# Binder design against a bacterial protein-tyrosine-phosphatase

The target was a bacterial protein-tyrosine-phosphatase.

Target sequence: MRVLFVCSGNICRSPLGAQVLTARLGPDAHAFTVESAGTIADDGAAMDGPAAAQSARLGGDPSTHRSRYLTEQIAASADLVLTAERSHRAAVVSLAPRAAKRAFTIKQFARVLDGLEPEDLSGIETAQDLVERVARLRGTVPPPADPADDDVDDPYRRSDETHVRVADEIDAALAPIADALRALR

Starting minibinder sequence: NRGYVPPEEKARRIARMIDILEELAAEYQREIAAARGRGDLAEAEKLRRMMIGELNIVREELAAVIAS

Computed backbone of the complex, before any changes:
């Protein structure tokens, strides 16, 4: 399964998400290709220093990351797209309309997954089946009171406290996602 | 200039999101009509609730694009 994380610059939130998910998949990471891209990224930039420190703290490996621009081919090739913000999801689906049924914000996917009952997930056998079921049922789970709560704040050039808060928020959302993916590998 | 979207690209995204809303609504309406046609009113009601919830998600996303 191919998992793509998307943010703006591909130097903070999306590489952090990719590295943290990979760490949480642990021995099962070999069954997944976990990548990232940015809607306005330059190619070839290293991860931003404060964001890389957060990745390392959470068990990720930021050392080989190089930023890349989100293309239609990159978006279309992913089996699951997880974005930092709703605006990033809009960019993905505008670029690759068929991705609409497999694209979510990170926090939306986690929230929907948490709100589903065990019977809602019955009969699924693969990680692709999980993504399809979450997409089908996302409208049945209560939305956040503020729609912006599905966005992860941009920590770029913000305080260390902001970087920690954003990283912990991403990590907390990825925990149940990683558990669900590992159960179906 | 993180998060900047040129005006022409913003307009394309809005148009695509409107198309997505229309396609999603049409797909649900066909499923609802099929459920009603076979007399499965419980399924038709479930599908209507699913449609409203999913359309609202896309509408809030569209509003975020417009405001950006």
């Amino acid at each position: 399964m191919r998992v793509l994380f998307v943010c703006s610059g591909n130097i903070c939130r999306s590489p952090l998400g990719a590295q943290v998910l990979t760490a949480r998949l642990g021995p099962d990471a070999h069954a997944f290709t976990v990548e990232s891209a940015g809607t306005i990224a330059d190619d070839g930039a290293a991860m931003d220093g404060p964001a890389a420190a957060q990745s390392a703290r959470l068990g990720g490996d930021p050392s080989t990351h190089r930023s890349r621009y989100l293309t239609e081919q990159i978006a279309a090739s992913a089996d699951l797209v997880l974005t930092a913000e709703r605006s990033h999801r809009a960019a993905v689906v505008s670029l690759a309309p068929r991705a609409a049924k497999r694209a979510f914000t990170i926090k939306q996917f986690a929230r929907v997954l948490d709100g589903l009952e065990p019977e809602d997930l019955s009969g699924i056998e693969t990680a692709q089946d999980l993504v399809e079921r979450v997409a089908r049922l996302r409208g049945t789970v209560p939305p956040p009171a503020d729609p912006a709560d599905d966005d992860v704040d941009d920590p770029y050039r913000r305080s260390d406290e902001t970087h920690v808060r954003v990283a912990d928020e991403i990590d907390a959302a990825l925990a149940p996602i990683a558990d669900a993916l590992r159960a179906l590998r | 200039n993180r998060g900047y979207v040129p005006p022409e690209e913003k307009a394309r995204r809005i148009a695509r999101m409107i198309d997505i809303l229309e396609e999603l609504a049409a797909e649900y309406q066909r499923e609802i009509a099929a459920a009603r046609g076979r007399g499965d009113l419980a399924e038709a009601e479930k599908l209507r609730r699913m449609m409203i919830g999913e359309l609202n998600i896309v509408r809030e996303e569209l509003a975020a694009v417009i405001a950006s």

All structures and binding effects described here were predicted by computation, not measured in experiments.

## The binder helices and target residues 136–140

The first candidate, E27Q+M50E, was predicted to be very harmful. In the starting binder, E27 on helix 1 had no consistent partner, while M50 on helix 2 rested against target R136, L137 and T140. The candidate could not be placed reliably on the target. Charging a nonpolar contact was a plausible cause, but neither change was tested alone.

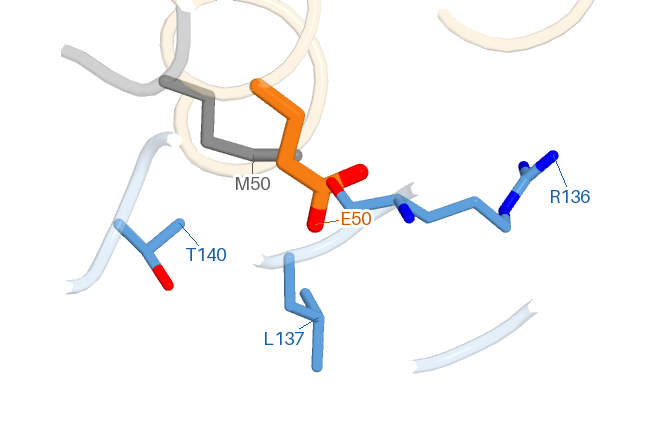
Binder M50E beside target R136, L137 and T140, with the old side chain gray, the new one orange and target residues blue. Dashes in these pictures mark polar contacts in a single prediction; some don't hold up in repeat predictions, and the text doesn't count them.

R49Q had a strongly negative predicted effect. The arginine, on helix 2, had only grazed target G139, and the glutamine grazed G139 and T140. These contacts did not explain the loss.

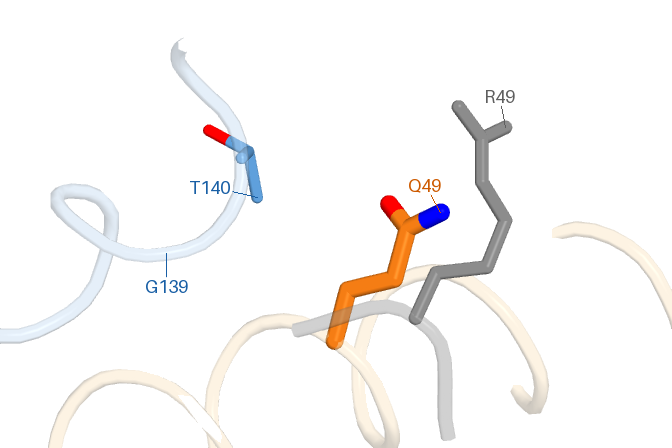
Binder R49Q beside target G139 and T140.

For I20E, on helix 1, the predicted effect was also strongly negative. The isoleucine had made no persistent target contact, yet glutamate left the binding mode uncertain. A charge may have been poorly tolerated near the target's nonpolar V93, P97 and A100.

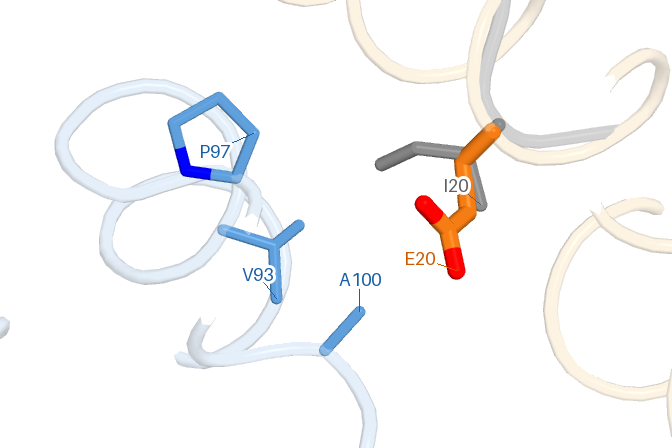
Binder I20E, overlaid on the earlier design's pose, with target V93, P97 and A100.

E31R was predicted to be very harmful. E31, on helix 1, had formed a salt bridge with target R136, and no reliable complex emerged after the charge reversal. Attraction had probably given way to repulsion between two arginines.

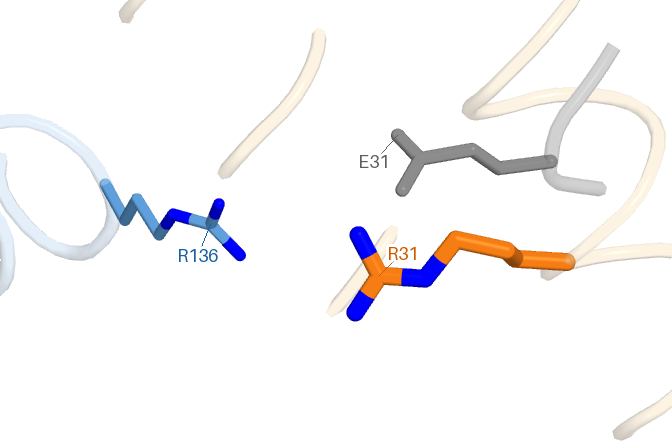
Binder E31R beside target R136.

## Along binder helix 2

The predicted effect of A64Y was strongly negative. The alanine had no regular target partner, whereas the tyrosine lay against target A90. That added contact did not account for the result, although the ring may have been too bulky for the site.

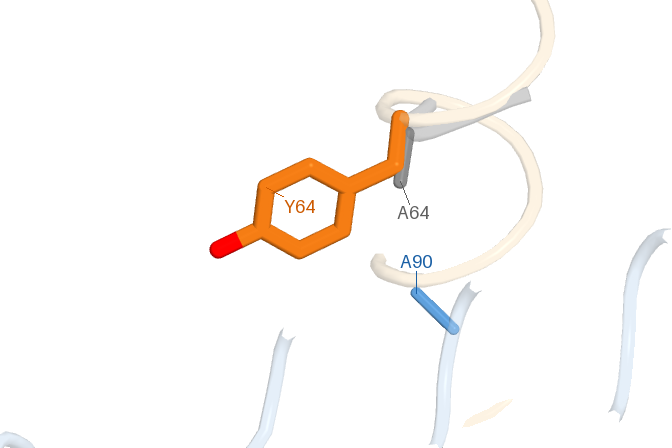
Binder A64Y beside target A90, with the old binder overlaid on the new pose.

E54L was predicted to be harmful, though less severely, and the starting sequence remained the best design so far. The glutamate had brushed target A135 and R136. The leucine instead brushed A100 and R138, while binder L24 gained contact with target K101. An acidic side chain may have suited this arginine-rich surface better.

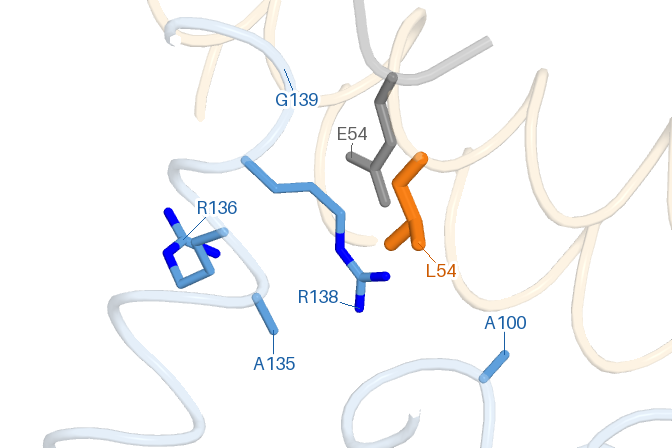
Binder E54L with target A100, A135, R136, R138 and G139.

## Binder helix 1 and target residues 94–101

I20F had a strongly positive predicted effect and became the best design so far. Where isoleucine had lacked a steady partner, phenylalanine settled against target P97, R98, A100 and K101. Its larger ring probably reached a nonpolar surface formed by proline, alanine and the hydrocarbon stems of the two basic residues. Elsewhere, binder R12 gained a salt bridge with target E72, binder R16 a hydrogen bond to the backbone of target L95, and binder M17 a contact with target S94.

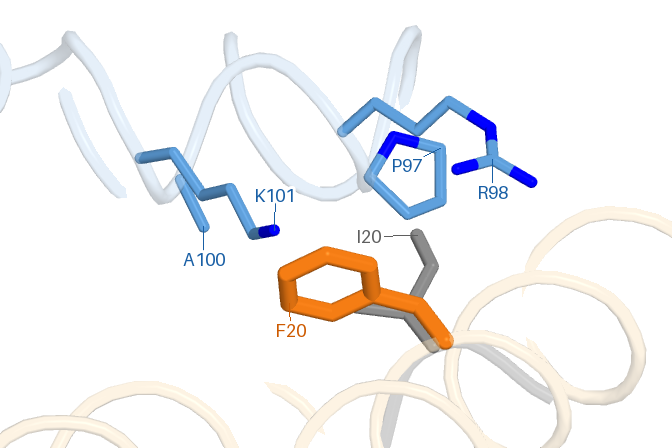
Binder I20F with target P97, R98, A100 and K101, the old binder overlaid on the new pose.

Built on the I20F design, R13K+L24A was predicted to be very harmful. Binder R13 had leaned on target S94, which lysine scarcely reached, and alanine lost L24's faint contact with target K101. Helix 2 gained contacts, but those of binder R2 with target I40 and binder M17 with target S94 disappeared. Either smaller side chain could have loosened the seating of helix 1.

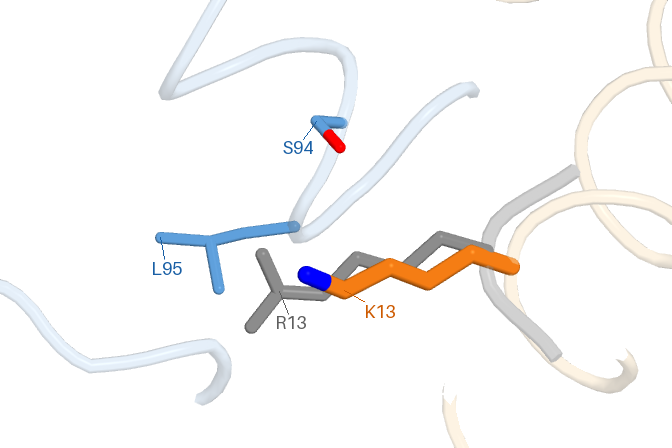
Binder R13K beside target S94 and L95.

F20L+V65I gave a strongly negative predicted effect. Leucine retained only target A100 from the ring's partners, while binder position 65, on helix 2, traded a glancing contact with target S94 for packing against A90. The binder also shifted on the target. Loss of the ring was the likelier cause, though V65I could have contributed.

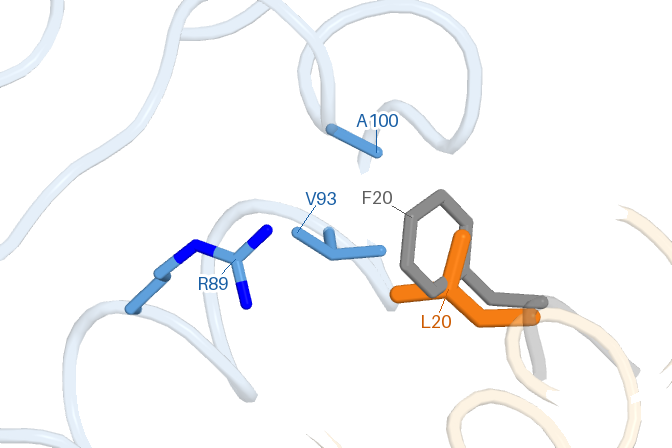
Binder F20L with target R89, V93 and A100, the old binder overlaid on the new pose.

## The binder's N-terminal loop

R2F was predicted to be harmless but offered no clear gain and was not kept. The arginine had contacted target I40 and Y69, hydrogen-bonded to the A41 backbone and formed a salt bridge with D43. Phenylalanine instead lay against target T39, Y69, A91 and L95, so nonpolar packing may have offset the lost polar bonds.

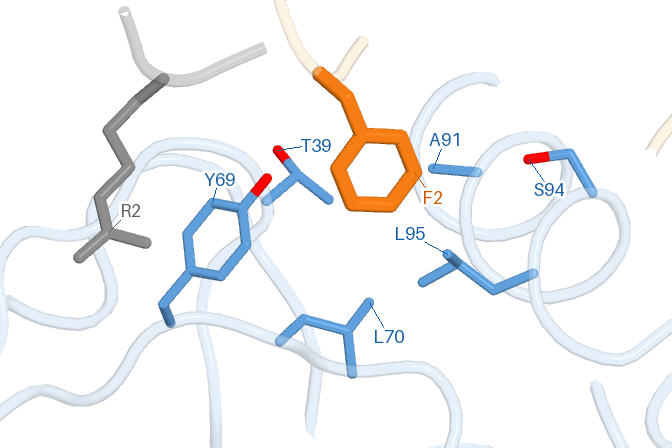
Binder R2F with target T39, Y69, A91 and L95, the old binder overlaid on the new pose.

## Around target R98 and K101

For F20I+E54Y, the predicted effect was strongly negative, and no dependable binding arrangement was found. The candidate removed the ring from the target's P97–K101 patch and put a bulky neutral residue where E54 had skimmed target K101, A135 and R136. Undoing I20F was probably costly, and the tyrosine's share could not be separated.

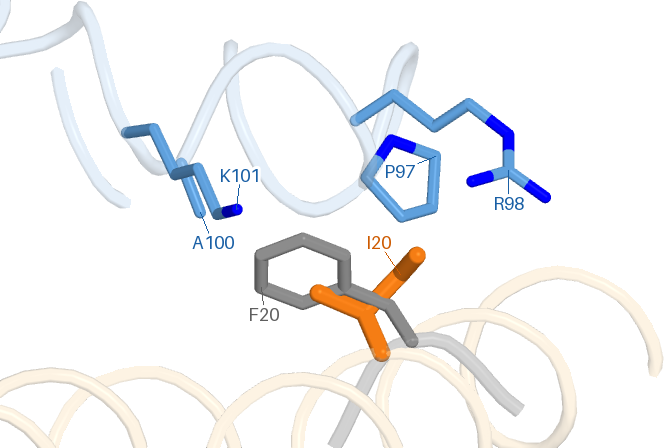
Binder F20I with target P97, R98, A100 and K101.

R13Q+E23R, both on helix 1, was predicted to be very harmful. Binder R13 had rested on target S94, and binder E23 had formed a salt bridge with target R98. With both replaced, the binder's placement became uncertain. Repulsion from target R98 was a reasonable explanation, but losing the arginine at position 13 may also have mattered.

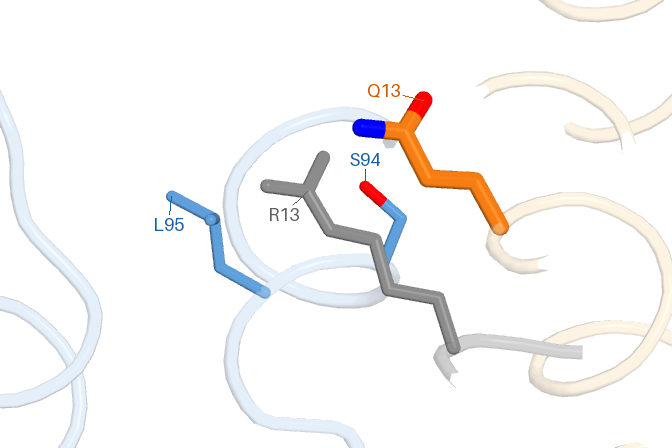
Binder R13Q beside target S94 and L95.

## Around target R86, R89 and A90

D19E+E61D was predicted to be helpful and became the best design so far. Position 19, on helix 1, had no lasting target contact before or after. On helix 2, D61 kept the glutamate's salt bridge with target R89 and contact with A90, but now packed against R89 instead of V93. Binder E60 gained salt bridges with target R86 and R89, and binder M17 exchanged target P97 for V93. The shorter acid may have seated helix 2 better against the arginines, although neither change was isolated.

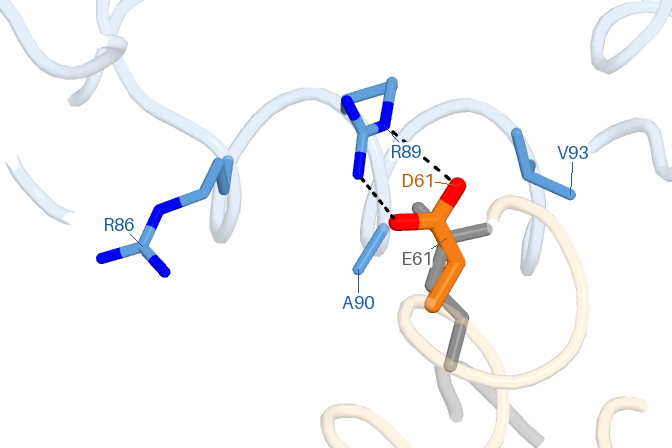
Binder E61D with target R86, R89, A90 and V93.

Added to that design, R2L+D61Y had a strongly negative predicted effect. Leucine met only target A91, giving up the arginine's contacts, including salt bridges with target D42 and D43. Tyrosine lay against target A90 and V93 without the R89 salt bridge, and binder E60 lost its bridge to target R86. Because R2F had been tolerated, D61Y was the stronger suspect, though leucine may have been a poorer substitute than phenylalanine.

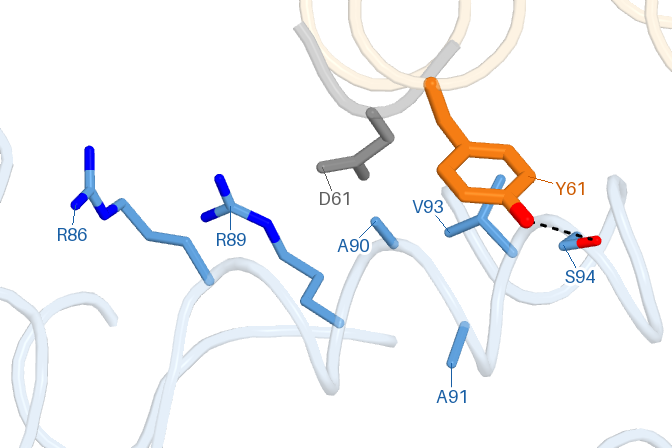
Binder D61Y with target R86, R89, A90 and V93.

## The middle of binder helix 1

A15E+L21I was predicted to be harmless, with no clear benefit, and was not carried forward. Neither position consistently touched the target before or after, which probably explained the neutral result.

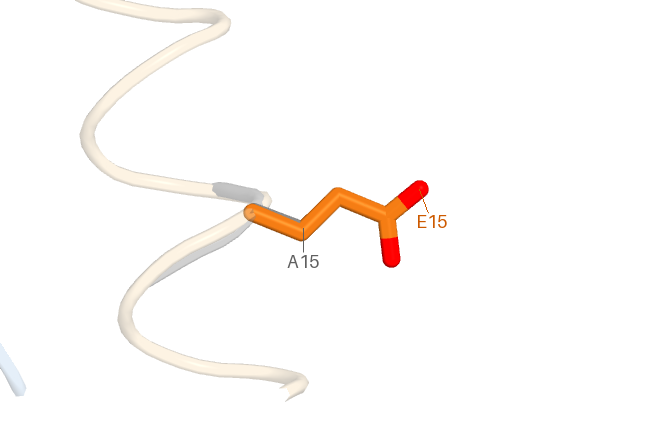
Binder A15E, with no target residue near enough to be drawn.

## The whole interface

The best design overall carried D19E+I20F+E61D, and its predicted effect relative to the start was strongly positive, with a confidently modelled interface.

Final sequence: NRGYVPPEEKARRIARMIEFLEELAAEYQREIAAARGRGDLAEAEKLRRMMIGELNIVREDLAAVIAS

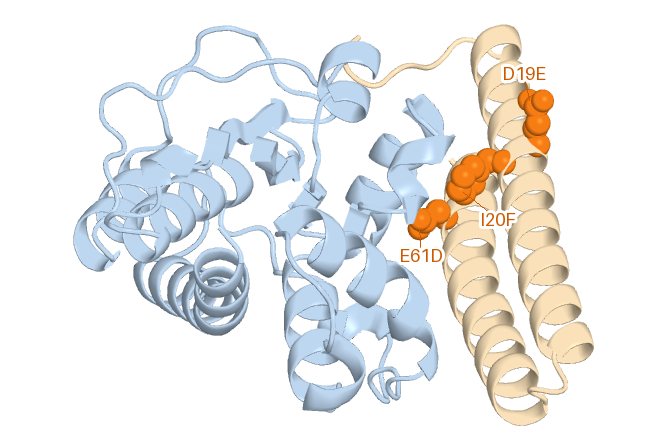
The final complex, with the target pale blue, the binder pale orange and the side chains changed by D19E+I20F+E61D as orange spheres.

The predictions favored an aromatic ring at binder position 20, lying across target P97, R98, A100 and K101. Around it they favored acids facing the target's basic residues: binder E31 opposite R136 and, on less direct evidence, binder E23 opposite R98, E60 opposite R86 and R89, and a short D61 opposite R89. They also supported keeping binder R49 and E54 and, from paired changes only, nonpolar M50 against target R136 and L137 and R13 against target S94. Binder position 2 accepted either arginine or phenylalanine.

The changes to avoid, by the same predictions, were a smaller or charged residue at position 20, charge reversal at salt bridges to the target's arginines, and large neutral side chains at binder positions 54, 64 and probably 61.